# Editing a minibinder against a DUF4926 domain-containing protein

The target is a DUF4926 domain-containing protein from Cyanophyceae.

Target sequence: MKVQYPLFSQVALAQDLPEYNLKRGNVATIVEHYPMPEGEEDGYSLEGFDLPNVTIEVPASQIIPISQWQQEEMILAKLRQLSGARLLQLQDYLDFLLQKEESEHQSA

Starting binder: MGVIEIEGYRFIYAIDPDNFNLAMITLEPEDEDDSEEERRRRRRLRRQVWEYAAEELRRLREAR

In silico complex, binder last:
């Protein structure tokens, strides 16, 4: 599935970029989009990190919408409040959900 | 990390084959240029560097 982000929208890093001292969750603005042929990831130029005069280009899979980052952080905070027994229950439910995601991709 | 110098600009990029990730740093060689022609030129060069780095990452993934 090809994800497209609007120019000048804000996104968060989906992973660390340790070569540049950037962390998952760091926020940036998209300033360029590099379309690629089907089957290849599009690229995006990012600005707005605390690196003056630096633009960082990443594939689409290394960014996510800020709202998704916020949602993931809220879920993680809730996980840290659960007992070990509840974590096991959650793990089973996550396995179930992941199976449903896989089935839906195969039926598409 | 790699460095590409094209048409008077220096571009720094990183390809991490162990994680199959691509990230590039584009540095401007001097003070910001106000001309529209120079902005178009920088945009074109960034696209070229991106395409080169993406192809290199693809080759590294296939060689694995």
């Amino acid at each position: 599935m090809k994800v497209q982000y609007p120019l000048f929208s804000q996104v968060a890093l989906a992973q660390d970029l340790p070569e540049y001292n950037l962390k998952r969750g760091n926020v940036a603005t998209i300033v360029e989009h590099y379309p690629m042929p089907e089957g290849e990831e599009d690229g995006y130029s990012l600005e707005g990190f605390d690196l003056p005069n630096v633009t960082i280009e990443v594939p689409a899979s290394q960014i996510i919408p800020i709202s998704q980052w916020q949602q993931e952080e809220m879920i993680l905070a809730k996980l840290r409040q659960l007992s070990g027994a509840r974590l096991l229950q959650l793990q089973d439910y996550l396995d179930f959900l992941l199976q449903k995601e896989e089935s839906e991709h195969q039926s598409a | 990390m790699g460095v590409i110098e094209i048409e008077g600009y220096r571009f720094i990029y990183a390809i991490d084959p162990d994680n199959f990730n691509l990230a590039m740093i584009t540095l401007e060689p001097e003070d910001e240029d106000d001309s529209e022609e120079e902005r178009r030129r920088r945009r074109r060069l960034r696209r070229q560097v991106w395409e080169y780095a993406a192809e290199e990452l693809r080759r590294l993934r296939e060689a694995r």

All structures and binding effects here are computed predictions, not experimental measurements.

## Step 1: Glu28→Ala/Arg46→Ile

Does this variant bind more tightly or more loosely than the starting design?

Prediction: More tightly, and it becomes the template, the design that later edits build on.

In a binder loop, Glu28 has no lasting contact, while Ala28 rests against target Asn53 and forms a backbone hydrogen bond with it. On the binder's helix, Ile46 keeps arginine's packing against target Tyr34 and adds Glu57. A compact hydrophobic side chain may suit that aromatic neighbour, though either edit could explain the gain.

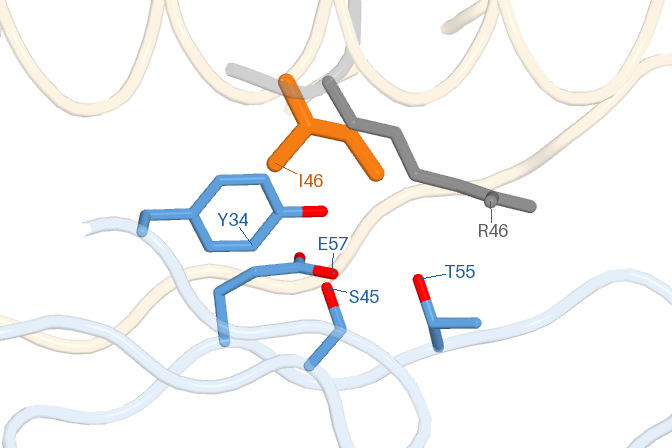
Arg46→Ile near target Tyr34 and Glu57, with the old side chain gray, the new one orange and target residues blue. Only one of the repeated predictions is pictured each time, with dashes for its possible hydrogen bonds; the description keeps to bonds found in a majority of the models.

## Step 2: Leu22→His/Met24→Ile/Pro29→His

What should we expect from these edits?

Prediction: Much weaker binding.

The variant has no reliable docked position. Binder loop residues Leu22 and Pro29 only graze the target, but Met24, in the third strand, packs against target Glu57 and pairs with its backbone. Branched isoleucine may fit poorly there, although the histidines could also be responsible.

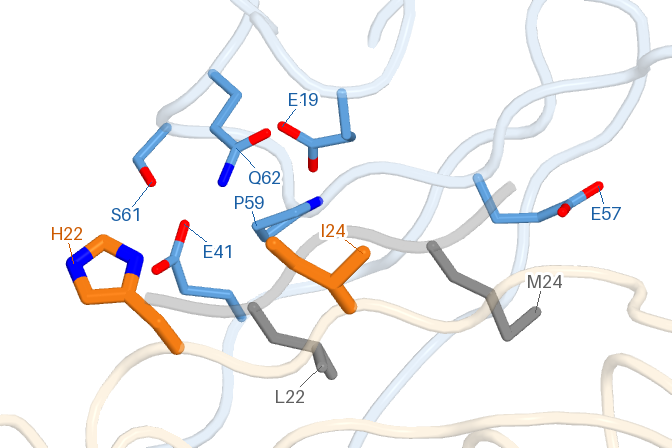
Met24→Ile and Leu22→His near target Glu57, Pro59 and Gln62.

## Step 3: Asn21→Tyr/Met24→Glu

Is this variant a poorer binder than the template?

Prediction: Yes, far poorer.

Again, no dependable pose emerges. Binder Glu24 would put a negative charge beside target Glu57, so repulsion is plausible. Tyr21 also adds bulk to a loop that skims target Pro59 and Gln62.

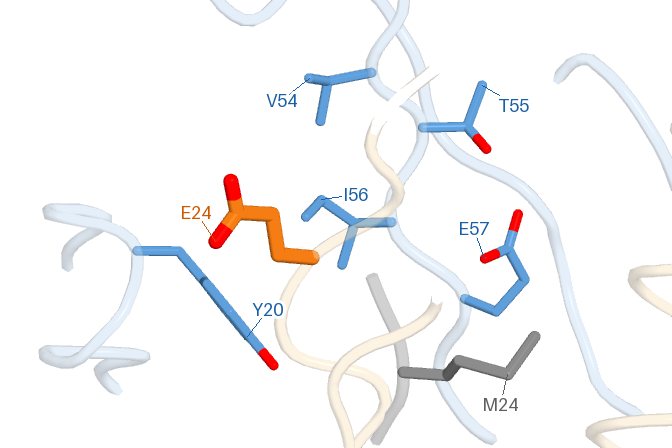
Met24→Glu overlaid on the template's pose, near target Thr55, Ile56 and Glu57.

## Step 4: Ile12→Trp/Thr26→His/Arg43→His

Do these edits favour binding or disfavour it?

Prediction: They strongly disfavour it.

In the template, Ile12's backbone hydrogen-bonds to target Tyr20, Thr26 bonds to target Thr55 and Glu57, and Arg43 forms a salt bridge with target Glu32. Larger rings at 12 and 26 might crowd the binder's strands, but the variant's placement is too uncertain to tell.

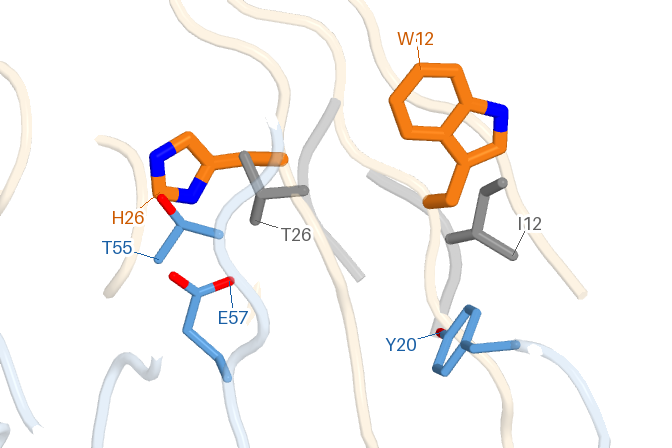
Thr26→His and Ile12→Trp with target Tyr20, Thr55 and Glu57.

## Step 5: Leu22→Phe/Leu27→Thr

Is the interaction likely to be reinforced?

Prediction: Yes, likely reinforced, and this becomes the template.

Binder Leu22 merely brushes target Val58 and Pro59, whereas Phe22 hydrogen-bonds through its backbone to target Gln62. Neighbouring Ala23 gains contacts with target Leu17 and Tyr20, suggesting that the loop seats better. Thr27, a good strand former, keeps leucine's packing against target Val54.

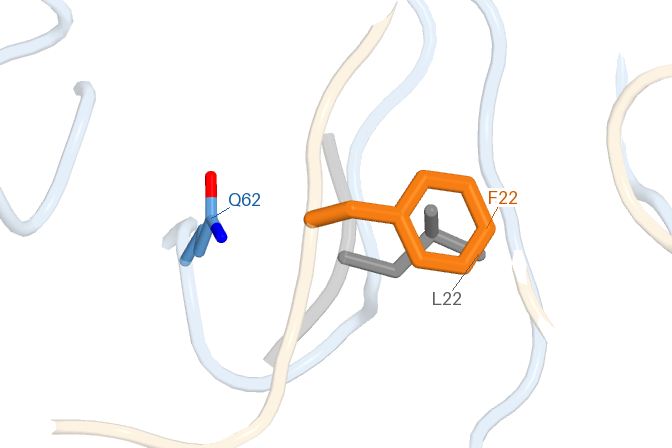
Leu22→Phe beside target Gln62.

## Step 6: Tyr13→Phe/Arg39→Tyr

Would swapping the template for this variant improve binding?

Prediction: No, a setback.

Binder position 13 hardly reaches target Tyr20 with either ring. On the helix, Tyr39 trades arginine's salt bridge with target Glu32 for a hydrogen bond and packing. Elsewhere, binder Ile25 loses target Val54 and Arg43 loses target Tyr34, so the cost may lie in a broader shift.

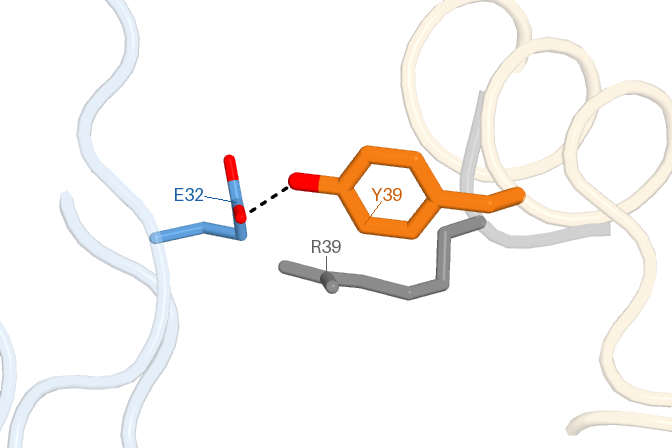
Arg39→Tyr beside target Glu32.

## Step 7: Gly2→Thr/Ile25→Met/Arg47→Gln

Does this variant bind more tightly or more loosely?

Prediction: More tightly, making it the new template.

Binder position 2 makes no stable contact either way. Met25 packs against target Tyr20, Val54 and Ile56, as isoleucine does, and its flexibility may suit this hydrophobic patch. Gln47 gives up arginine's hydrogen bond to the backbone of target Pro35. These contacts do not explain the gain.

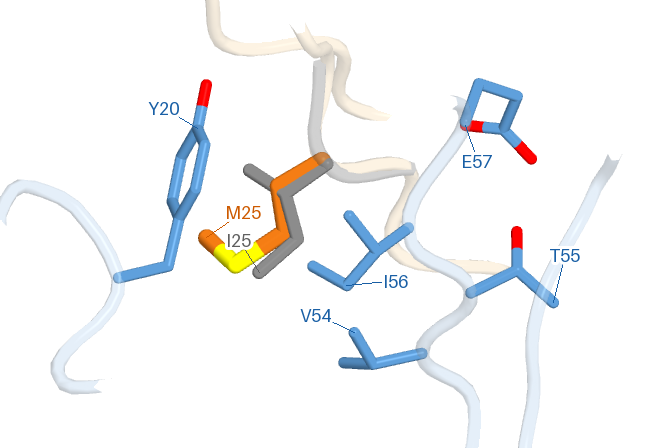
Ile25→Met among target Tyr20, Val54 and Ile56.

## Step 8: Glu30→Pro/Arg43→His

What should we expect from this pair?

Prediction: Weaker binding, likely.

Binder loop position 30 remains peripheral. His43 still packs against target Glu32 and Tyr34, but replaces the Glu32 salt bridge with a hydrogen bond and loses the backbone of target His33. Shorter, mostly neutral histidine may be a weaker partner here, though its effect is not isolated.

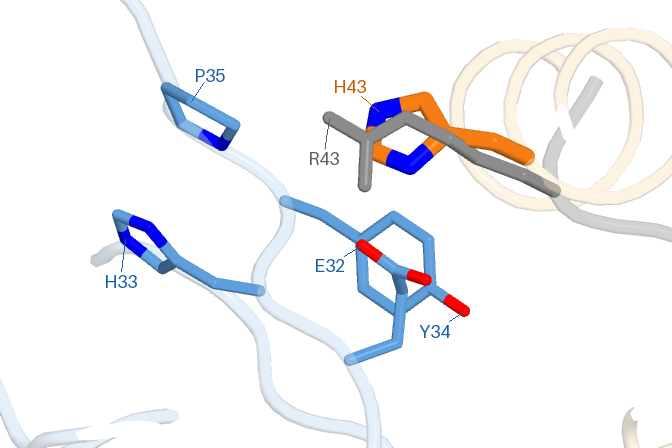
Arg43→His near target Glu32, His33 and Tyr34.

## Step 9: Ala23→Asn/Glu51→Gln

Is this variant a poorer binder?

Prediction: No, an equivalent one, so the template stays.

In the binder's loop, Asn23 hydrogen-bonds to target Glu19, Tyr20 and Gln62, while on the helix Gln51 newly meets target Met36. However, binder Ile12 loses its bond to target Tyr20 and Arg39 loses its salt bridge. Gains and losses may cancel.

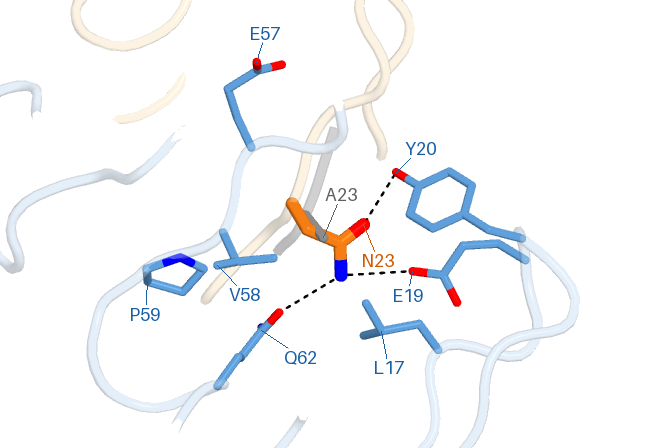
Ala23→Asn among target Glu19, Tyr20 and Gln62.

## Step 10: Asn21→Thr/Ala23→Asn/Arg43→His

Do these edits favour binding or disfavour it?

Prediction: Neither, it seems.

Binder Asn21 hydrogen-bonds to target Glu41, Ser61 and Gln62, of which Thr21 keeps only Gln62. Asn23 makes the same bonds as in step 9. His43 again lacks the salt bridge to target Glu32, so that bridge appears dispensable in this combination.

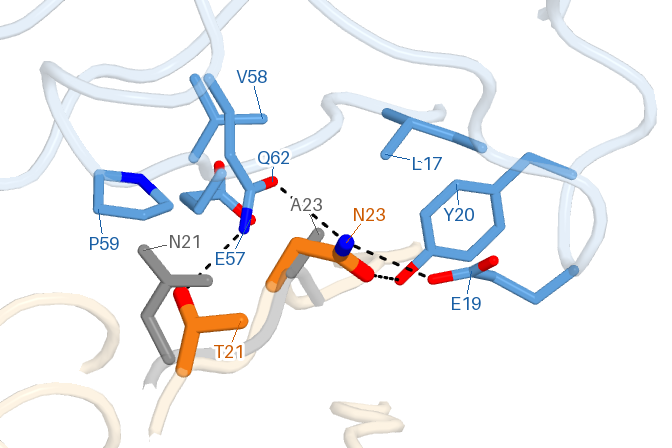
Ala23→Asn and Asn21→Thr near target Glu19, Tyr20 and Gln62.

## Step 11: Asn21→Thr/Thr27→Ile

Is the interaction likely to be reinforced?

Prediction: No, likely left as is.

Binder Thr21 again holds only target Gln62, and Ile27 sits more loosely against target Val54 than threonine does. Asparagine's extra hydrogen bonds may be worth little, since water competes for such polar groups.

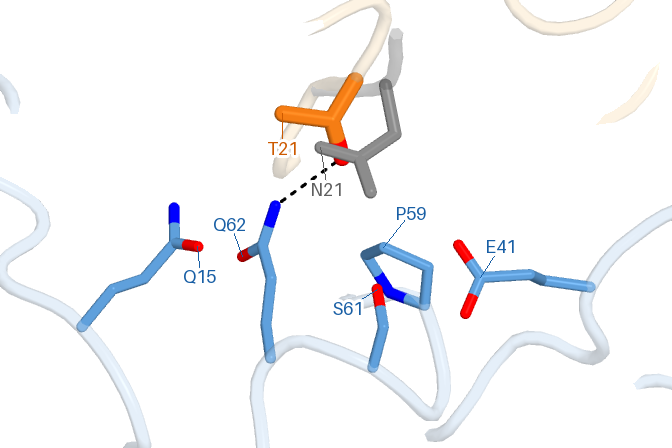
Asn21→Thr near target Glu41, Ser61 and Gln62.

## Step 12: Asn21→Pro/Ile46→Arg

Would this variant improve on the template?

Prediction: No, a large setback.

Binder Pro21 packs against target Gln62 but loses asparagine's hydrogen bonds and constrains the loop. Arg46 gains a salt bridge with target Glu57 and a hydrogen bond to target Thr55, yet binder Arg39 loses target Glu32 and Arg43 loses target Tyr34. The result agrees with step 1 in suggesting isoleucine at 46, although proline could be the cause.

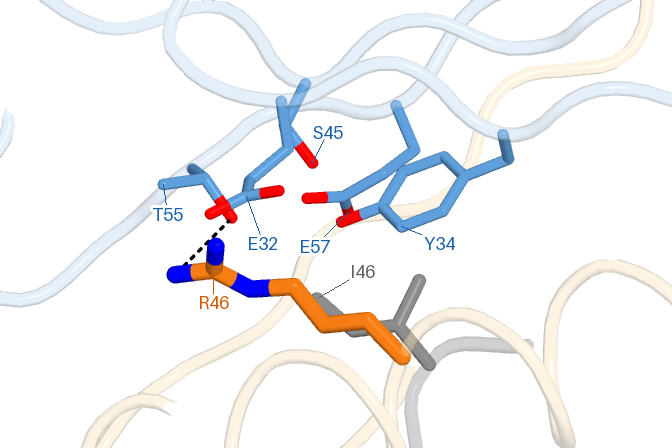
Ile46→Arg near target Tyr34, Thr55 and Glu57.

## Step 13: Asn21→Thr/Thr27→Ile/Glu30→Pro

Does this variant bind more tightly or more loosely?

Prediction: Neither; it binds about as well.

This is step 11 plus binder Pro30, which, like glutamate, only grazes target Asn53. Proline seems harmless here, which casts some suspicion on His43 in step 8, though step 10 shows that context matters.

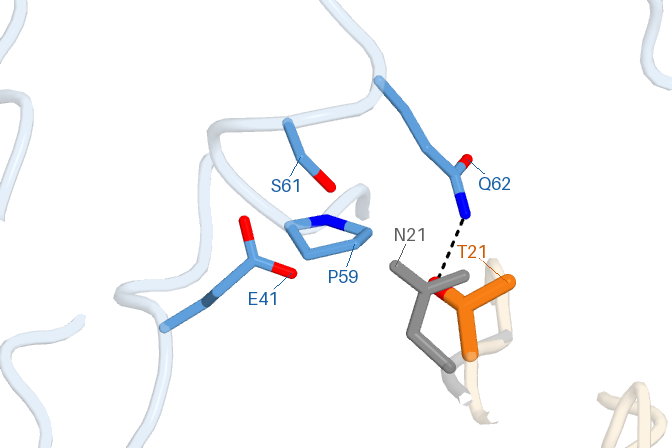
Asn21→Thr with target Glu41, Pro59, Ser61 and Gln62.

## Step 14: Thr27→Arg/Arg39→Met

What should we expect from these substitutions?

Prediction: Roughly unchanged binding.

Binder Arg27 still packs against target Val54, probably using its hydrocarbon stem. Met39 gives up the salt bridge with target Glu32, so losing that bridge is unlikely to be the whole explanation for step 6.

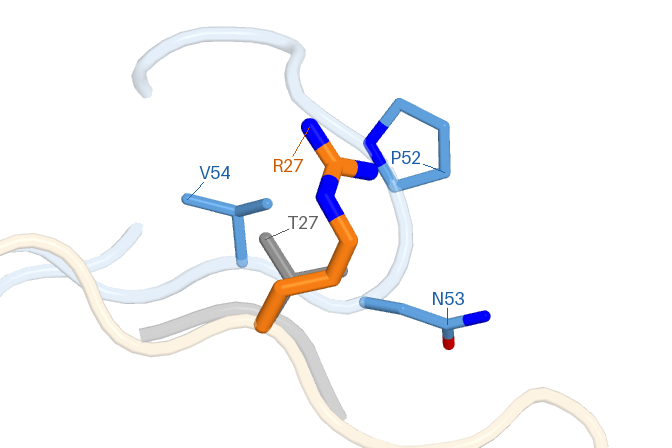
Thr27→Arg near target Asn53 and Val54.

## Step 15: Met24→His/Met25→Trp

Is this variant a poorer binder?

Prediction: Yes, much poorer.

The binder's strand slips: His24 pairs with the backbone of target Thr55 instead of Glu57, and Thr26 loses its own pairing with Thr55. Trp25 keeps target Val54 but loses Tyr20 and Ile56. The bulky rings may not fit the original strand alignment.

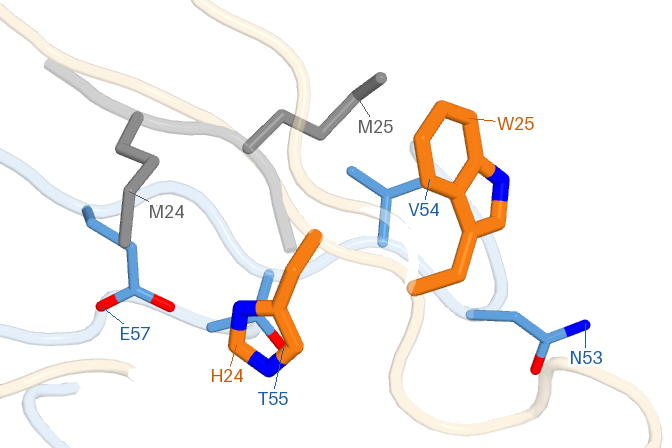
Met24→His and Met25→Trp near target Val54, Thr55 and Glu57, with the old binder overlaid on the new pose.

## Step 16: Ile12→Leu/Arg42→His

Do these edits favour binding or disfavour it?

Prediction: Neither, apparently.

In the binder's second strand, Leu12 keeps the backbone bond to target Tyr20 and adds packing against it. On the helix, His42 drops arginine's hydrogen bond to target Thr55. The effects may be small or offsetting.

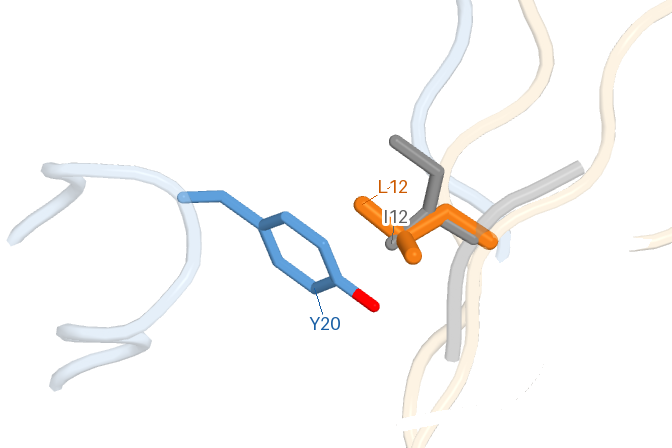
Ile12→Leu beside target Tyr20.

## Step 17: Arg43→Pro/Ile46→Phe

Is the interaction likely to be reinforced?

Prediction: No, likely badly undermined.

Binder Pro43 retains only faint contact with target Glu32 and Tyr34, and Arg39 also loses its salt bridge. Phe46 keeps isoleucine's partners, target Tyr34 and Glu57. Proline is the likelier cause because it disrupts a helix's backbone hydrogen bonds, but phenylalanine's bulk may contribute.

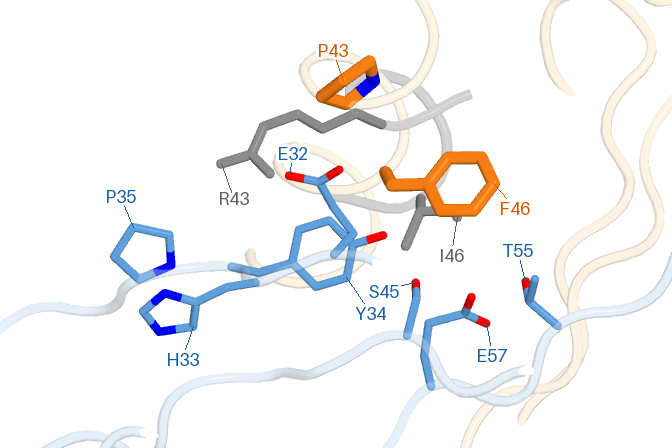
Ile46→Phe and Arg43→Pro near target Glu32, Tyr34 and Glu57.

## What this target wants from a binder

The best design comes from step 7 and carries the edits of steps 1, 5 and 7. It has a confidently modelled interface and is predicted to bind far better than the starting binder.

Final binder: MTVIEIEGYRFIYAIDPDNFNFAMMTTAPEDEDDSEEERRRRRRLIQQVWEYAAEELRRLREAR

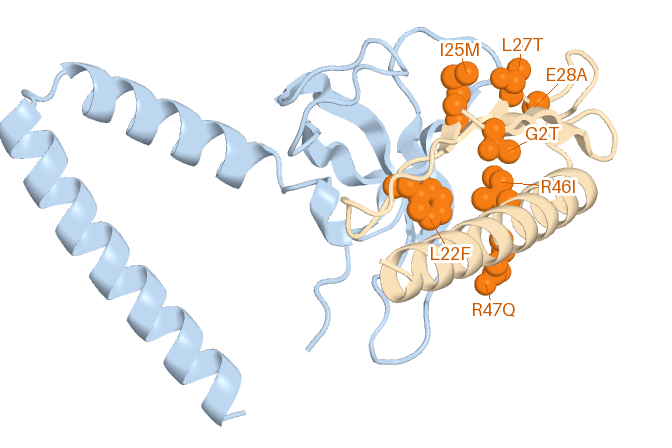
The final complex, with the target pale blue, the binder pale orange and side chains that differ from the start as orange spheres.

The predictions favour a binder strand whose backbone, at positions 24, 26 and 28, pairs with target Glu57, Thr55 and Asn53. Along it they favour flexible Met24, small polar Thr26, compact Ala28 and a medium-sized hydrophobic residue at 25, facing target Tyr20, Val54 and Ile56. The preceding loop does well with Asn or Thr at 21, Phe at 22 and Ala or Asn at 23.

On the binder's helix, they favour Ile46 against target Tyr34 and, less firmly, Arg43 beside target Glu32. Trp50 covers target Glu57, Val58 and Pro59, and Arg58 pairs with target Glu40, though neither is varied here. Binder positions 27, 30, 39 and 42 accept some changes, and extra hydrogen bonds or salt bridges do not reliably help.

The predictions argue against replacing binder Met24, placing large rings at 12, 25 or 26, and putting proline at 21 or 43. Each warning comes from combined edits, so no single substitution is established as the cause.